# Fitting a Minibinder to an Actinomycete ATPase

This site on an Actinomycetes ATPase poses a problem of solvation. Acidic side chains, lysines and exposed backbone surround a few nonpolar groups, and a binder must compensate for the water it displaces from each polar atom.

Target sequence, possibly one domain of the protein: MNNAVQEATEIDPLDRIEKNIKINAGPEKVFEIVSRPGWWINDGTEIDPEPDLRQEGDVTVVSSPKLGEYRMQTVASDPPHYVAIRWHHQLPDDGIKRSTLVEFRLEPQPDGVLLSVVESGFSKLQKPREDWLADRAGNTEGWELELGLVRALVEAS

Starting 91-residue binder: MSEKEKVFKEKEKEFKKYMKKVQAYLNNSSPPLTREEILELLEKVKELLKDSEEALRIAEEIMKSDLGEYKMMRKIINLLDKHYKKLKKER

Modelled complex:
Amino acid sequence: MNNAVQEATEIDPLDRIEKNIKINAGPEKVFEIVSRPGWWINDGTEIDPEPDLRQEGDVTVVSSPKLGEYRMQTVASDPPHYVAIRWHHQLPDDGIKRSTLVEFRLEPQPDGVLLSVVESGFSKLQKPREDWLADRAGNTEGWELELGLVRALVEAS
Amino acid sequence: MSEKEKVFKEKEKEFKKYMKKVQAYLNNSSPPLTREEILELLEKVKELLKDSEEALRIAEEIMKSDLGEYKMMRKIINLLDKHYKKLKKER
């Protein structure tokens, strides 16, 4: 057994975001929204009803003139309960591939569903801990905002 | 090139520079900015938009807010995008 190998695989306990929101709607309606790769790429006012999407192999590219391009890859799906989407971070041309995993779960509740998001893998982004903790903090604020948009959209219909 | 076109090109260059910086922050493709660095960016945005009382008011509201850095940057990209579209329309 090699301690260096074990330490290299150790996961930092701060390596994830978990947020949830109660939504008074059926799981199928919520899943239609959250299963779209990159639905959370928007200006914070609404979920884009006509996103600019294209495929590059297994990767969905979400394009926004305001926000730039984002690369997403659905890696697991169990409708209407679960979807996992790998978020490839767009980086300077240093040749290093970086990604986090985004998971959405829908759990039945007496009056609707509990929608949860978990984003993880910040510690594996191959950047200083201070930097990926800041990314985590920013994305935590982002998920809070975006989950609210999902609720607003489904509850208004 | 006319003086009007020269002014347009310089302003467009500044808009694109600041928008790229905010985009890189929002998509995690650059080192994170501290709150102090975001406030410095906002001062530059205020200078760019100094002829718009509305833009200056919005920028001051962002600077004085208790928003986290991510939400500040979301509001900054919205402000920049709105006024960049105005610039292109008035060309």

All structures and binding changes were predicted by computer rather than measured. Each candidate carried substitutions in the best binder so far, called the reference, and was compared with it.

## 1. Position 23

With aspartate in place of Gln23, predicted affinity decreased sharply. Glutamine had rested against target Lys66 and Leu67, hydrogen-bonding to the Lys66 backbone. The candidate could not be placed reliably, perhaps because aspartate is shorter and lacks an amide donor.

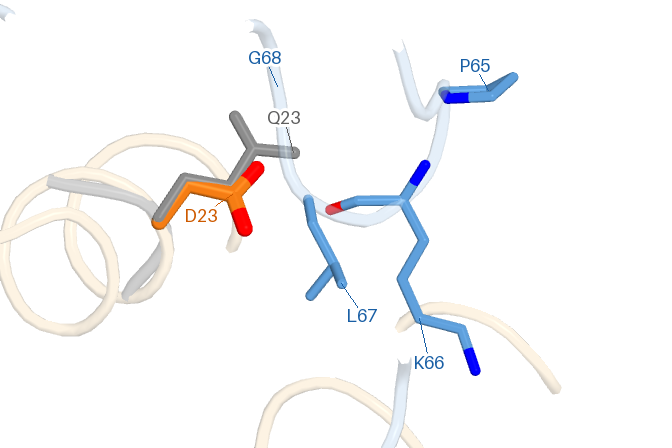
Aspartate (orange) in place of Gln23 (gray), overlaid on the reference pose beside target Lys66 and Leu67 (blue). Here and below, any dashes link polar atoms that lie close in one sampled model; the text counts only contacts that most of the models share.

## 2. Position 32

In simulations, the candidate with lysine in place of Pro32 bound about as favorably as the reference. Contact shifted from target Asp131 to Ala134, apparently an even exchange, and proline stayed.

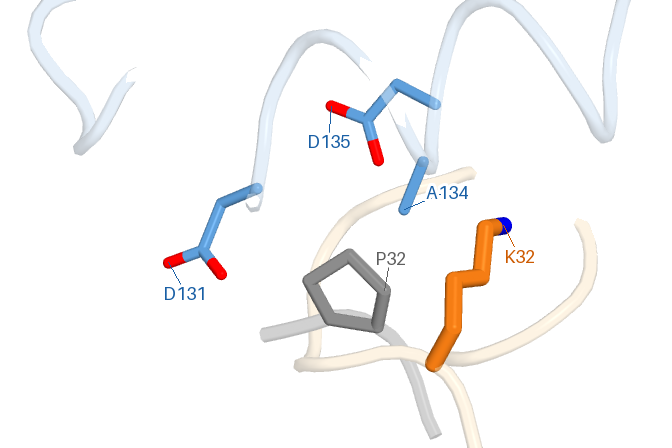
Lysine in place of Pro32, near target Asp131 and Ala134.

## 3. Positions 30 and 53

The complex bearing glycine in place of Ser30 and proline in place of Glu53 was likely tighter, and both were kept. Neither original residue had steadily touched the target; Gly30 now grazed its Lys127. Binder Asn27 gained hydrogen bonds to target Trp87 and His89, and binder Asn28 to Lys127. Glycine may have relaxed the loop, but neither substitution was tested alone.

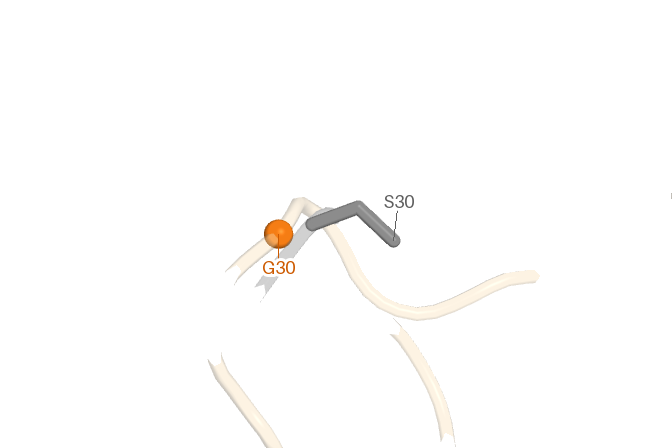
Glycine in place of Ser30, with no target residue close enough to draw.

## 4. Position 77

With valine in place of Ile77, the interface was predicted to weaken. Valine still met target Lys66 and Leu67, but binder Asn27 lost its bonds to target Trp87 and His89. Removing one carbon may have altered how the binder sat.

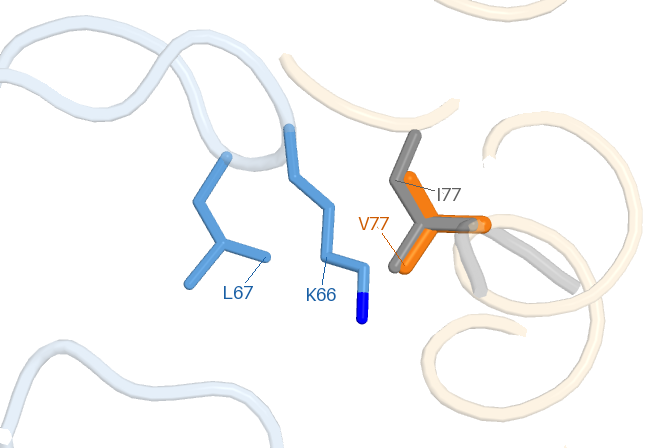
Valine in place of Ile77, beside target Lys66 and Leu67.

## 5. Position 17

Glutamate in place of Lys17 increased predicted affinity and was carried forward. Neither residue made steady target contact. The binder's Gly30 backbone gained a hydrogen bond to target Lys127, but the contacts did not explain how.

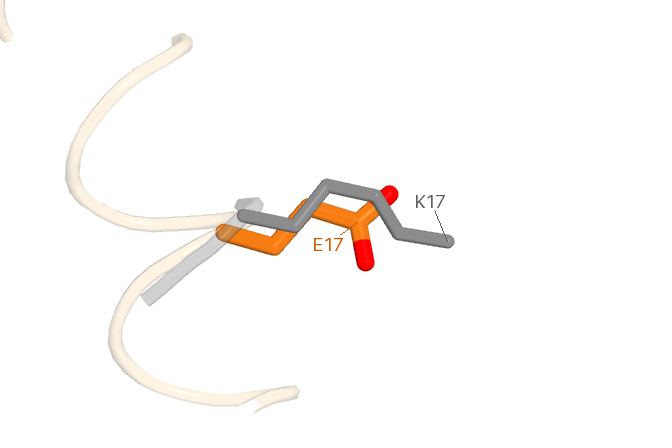
Glutamate in place of Lys17, with no target residue close enough to draw.

## 6. Positions 69 and 70

With glycine in place of Glu69 and tryptophan in place of Tyr70, simulated binding was far less favorable. Tryptophan still covered target Gly138, Glu141 and Gly142, but the backbone hydrogen bond to Glu141 disappeared, as did binder Asn27's bonds to target Trp87 and His89. Either ring bulk or a loosened helix could have been responsible.

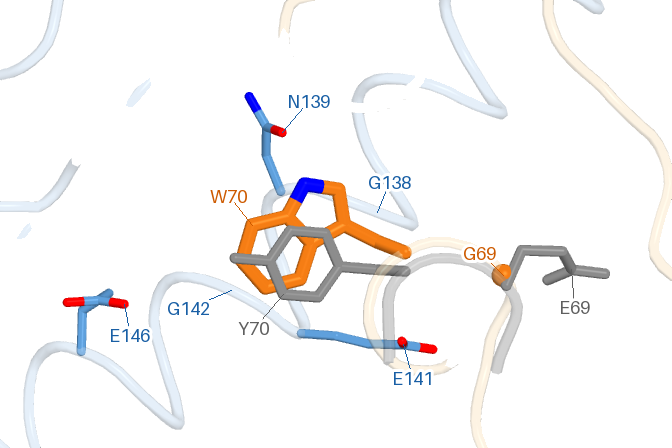
Glycine and tryptophan in place of Glu69 and Tyr70, near target Gly138, Glu141 and Gly142.

## 7. Position 77

Retested on the current reference, valine in place of Ile77 likely gave a much looser complex. Local contacts again survived while binder Asn27 lost the same bonds, and binder Gln23 left target Gly68, suggesting that isoleucine supported distant contacts.

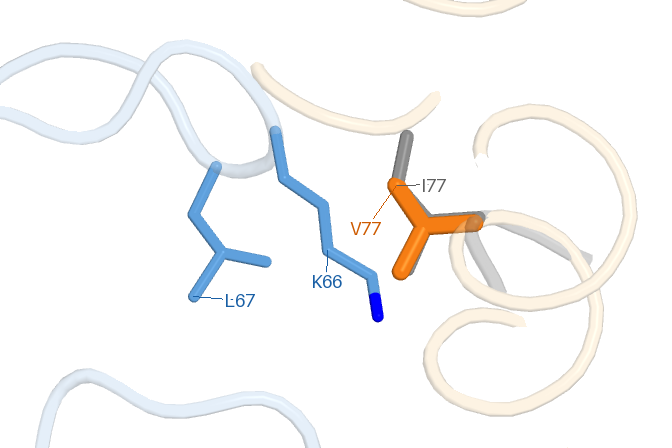
Valine in place of Ile77, beside target Lys66 and Leu67.

## 8. Position 74

With isoleucine in place of Arg74, the interface was predicted to become much stronger, and this candidate became the reference. Arginine had hydrogen-bonded to the target's Asn42 backbone and lain against Asp43; isoleucine only brushed both. Arginine's bond may not have repaid the cost of dehydrating and immobilizing it.

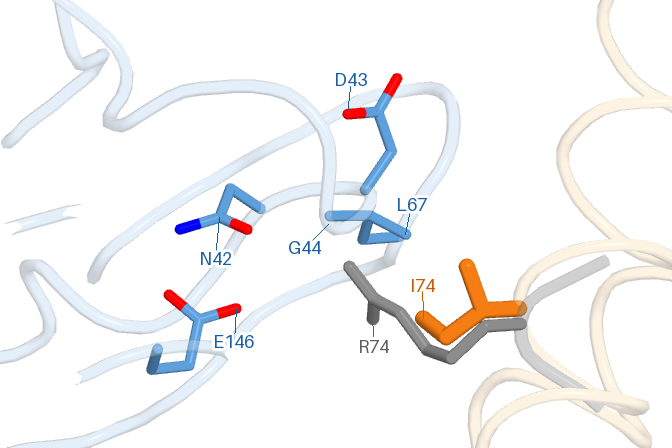
Isoleucine in place of Arg74, near target Asn42, Asp43 and Leu67.

## 9. Position 74

Serine in place of Ile74 greatly decreased predicted affinity. Serine retained only a light touch on target Asp43. Isoleucine therefore seemed to offer more than arginine's absence, perhaps nonpolar bulk.

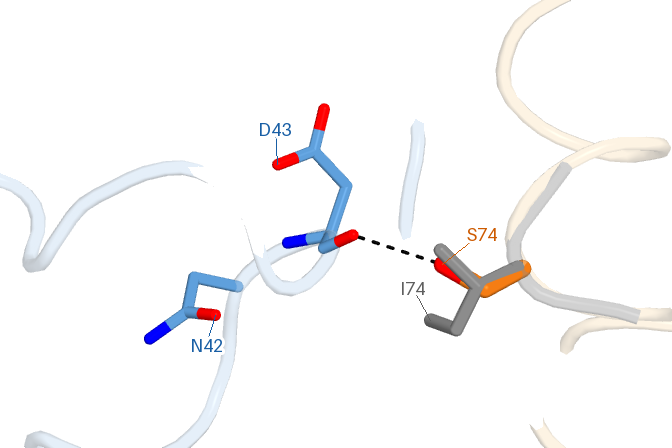
Serine in place of Ile74, near target Asn42 and Asp43.

## 10. Positions 29 and 71

With methionine in place of Ser29 and glycine in place of Lys71, the modelled candidate bound more favorably, and both were retained. Methionine settled against target Gln90, which serine had only grazed. Glycine exchanged lysine's packing on target Glu141 for a backbone hydrogen bond. Binder Asn27 and Asn78 also gained bonds to the target backbone at Glu69 and Asp43, respectively. Credit could not be divided between the substitutions.

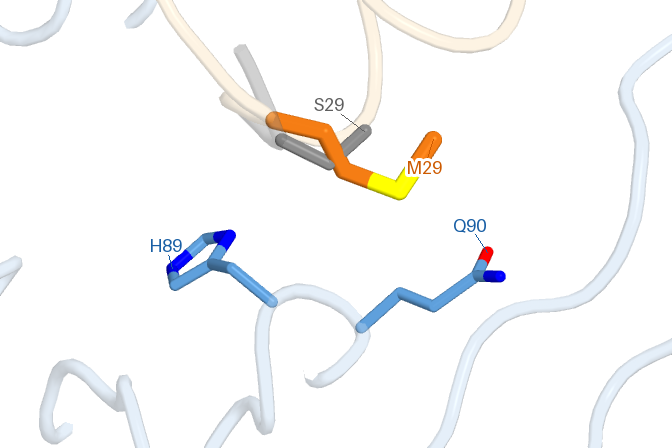
Methionine in place of Ser29, near target His89 and Gln90.

## 11. Position 28

The complex bearing glycine in place of Asn28 was likely far looser. Asparagine had touched target His89 and Asp135 and hydrogen-bonded to Asn139, its backbone bonding to Lys127. No dependable binding geometry remained, suggesting that this side chain anchored the loop.

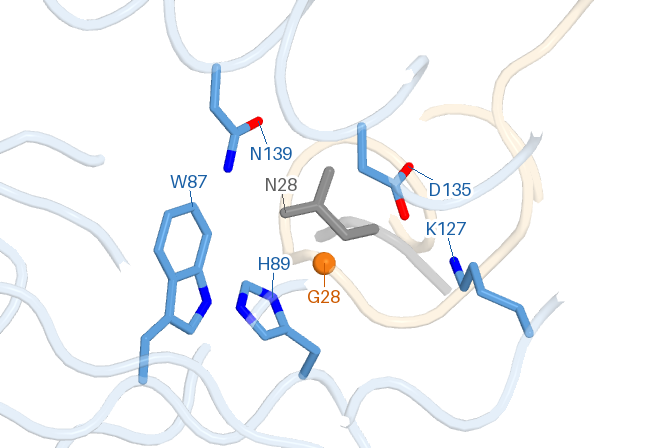
Glycine in place of Asn28, overlaid on the reference pose near target His89, Asp135 and Asn139.

## 12. Position 32

Arginine in place of Pro32 was expected to weaken the interface greatly. Contacts with target Asp131 and Ala134 persisted, but binder Asn78 lost its bond to the target's Asp43 backbone. Since lysine had been tolerated earlier, positive charge alone was an unlikely cause.

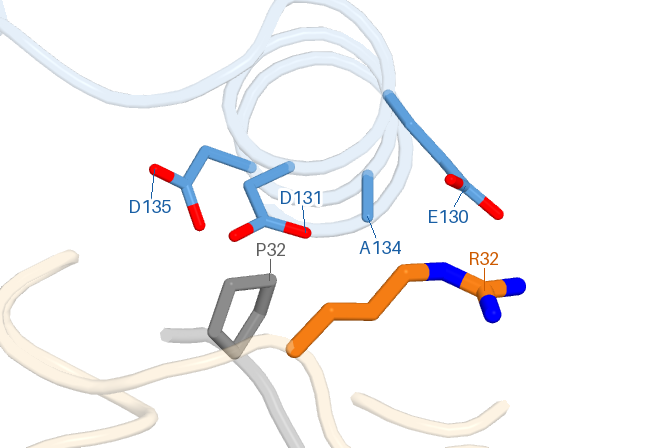
Arginine in place of Pro32, near target Asp131 and Ala134.

## 13. Positions 69 and 74

With aspartate in place of Glu69 and phenylalanine in place of Ile74, computed affinity fell steeply. Aspartate's backbone bonded to target Glu141, and the ring reached target Asp43, Gly44 and Leu145. However, binder Asn27 and Asn78 lost their bonds to the target backbone, so the new contacts may have displaced better ones.

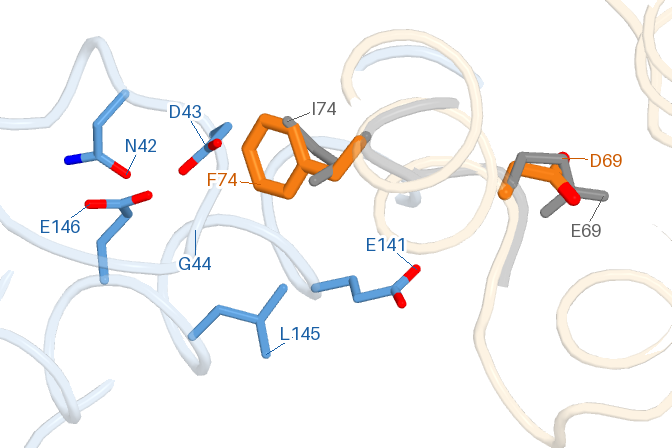
Aspartate and phenylalanine in place of Glu69 and Ile74, near target Asp43, Glu141 and Leu145.

## 14. Positions 74 and 77

In simulations, leucine in place of Ile74 with glutamate in place of Ile77 made binding far less favorable. No reliable arrangement emerged. A charge where isoleucine had met target Leu67 was plausibly costly, although the substitution at 74 may have contributed.

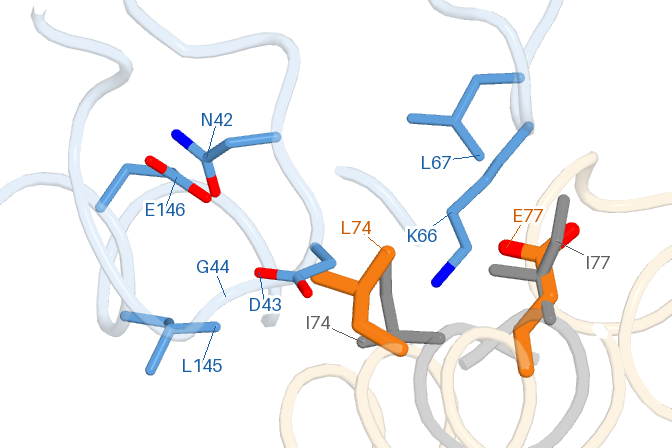
Leucine and glutamate in place of Ile74 and Ile77, overlaid on the reference pose near target Asp43, Lys66 and Leu67.

## 15. Position 32

With asparagine in place of Pro32, the complex was likely much looser. Asparagine added a hydrogen bond to target Asp131, but bonds elsewhere to target Glu141 and Asp43 disappeared. Proline's rigidity may have mattered more in this reference than in the starting binder.

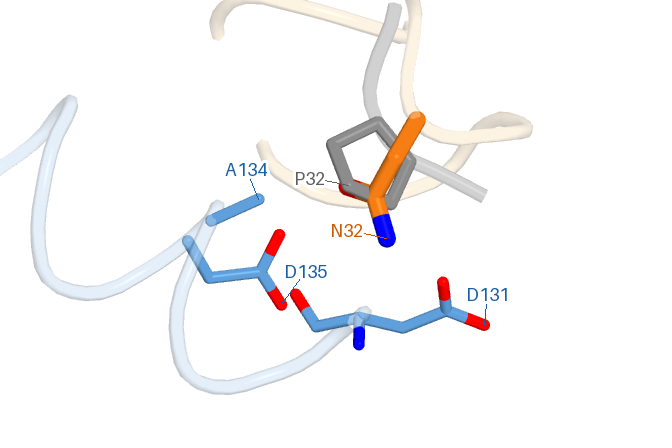
Asparagine in place of Pro32, near target Asp131 and Ala134.

## 16. Positions 26 and 81

With methionine in place of Leu26 and proline in place of Asp81, the predicted interface became much weaker. Leucine had skimmed target Leu67, Tyr70 and Trp87, while aspartate had met target Lys66. The candidate's placement was uncertain; proline may have disrupted its helix, but its effect was not isolated.

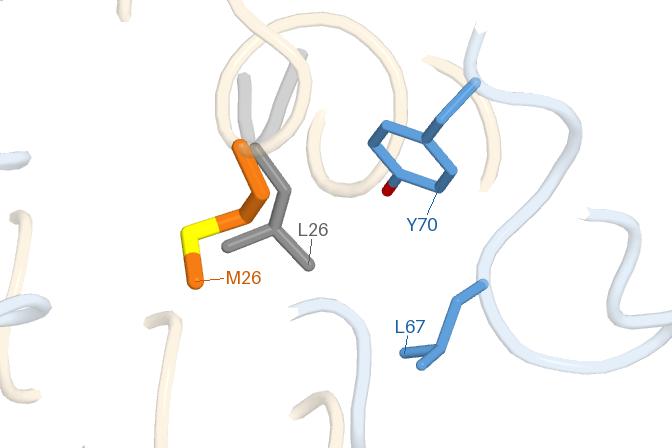
Methionine in place of Leu26, overlaid on the reference pose near target Leu67 and Tyr70.

## 17. Position 26

Serine in place of Leu26 sharply decreased predicted affinity. Serine hydrogen-bonded to target Tyr70, while binder Asn28 lost its bond to target Asn139. A small hydroxyl apparently suited this nonpolar patch less well than leucine.

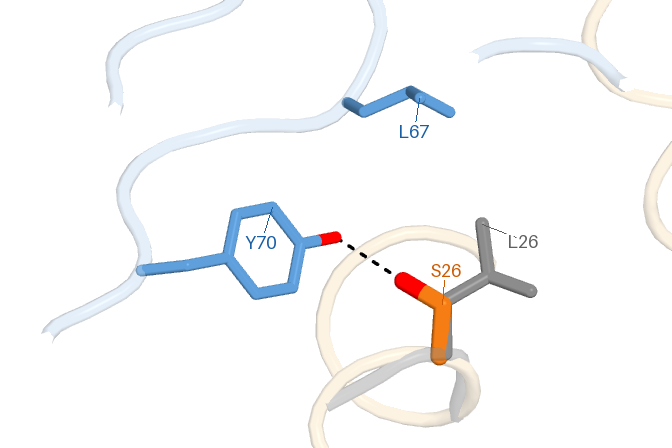
Serine in place of Leu26, near target Leu67 and Tyr70.

## 18. Positions 23 and 27

With glutamate in place of Gln23 and lysine in place of Asn27, modelled binding was far less favorable. The amide residues had bonded to target Lys66, Glu69, Trp87 and His89, and the candidate found no convincing position. Neither charged side chain can both donate and accept hydrogen bonds, so either might have broken that network.

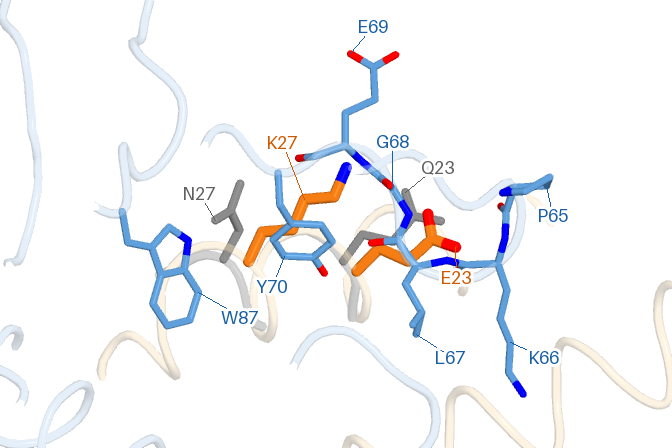
Glutamate and lysine in place of Gln23 and Asn27, overlaid on the reference pose near target Lys66, Glu69 and Trp87.

## What the target asks of a binder

Candidate 10 was best overall, with a confidently modelled interface and far better predicted binding than the start. It carried Glu17, Met29, Gly30, Pro53, Gly71 and Ile74.

Final sequence: MSEKEKVFKEKEKEFKEYMKKVQAYLNNMGPPLTREEILELLEKVKELLKDSPEALRIAEEIMKSDLGEYGMMIKIINLLDKHYKKLKKER

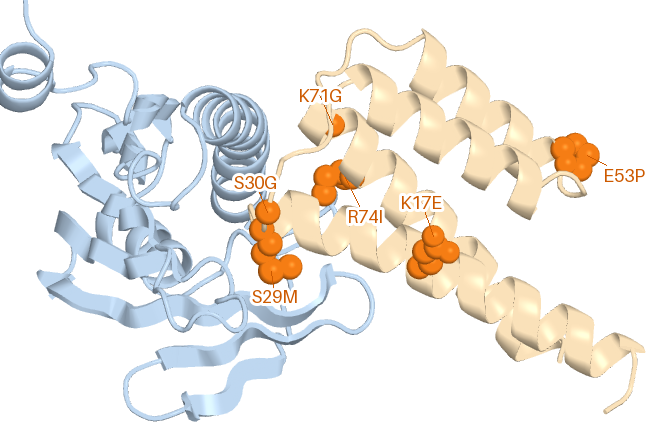
The final complex, with the target pale blue, the binder pale orange and substituted side chains as orange spheres.

The predictions favored neutral amides at binder positions 23, 27 and 28, pairing with the target's backbone, Trp87 and Asn139. They favored aliphatic side chains nearby: binder Leu26 and Ile77 beside target Leu67, and binder Ile74 beside target Asn42 and Asp43. The preferred binder also laid its Tyr70 over target Gly138 and Gly142, offered backbone bonds to target Glu141 and Lys127, and held Met29, Gly30 and Pro32 in its loop.

The predictions argued against charging or removing the amides, shrinking the aliphatic residues, or replacing Pro32 in the refined loop. Above all, they disfavored gaining a local contact at the expense of hydrogen bonds elsewhere in the interface.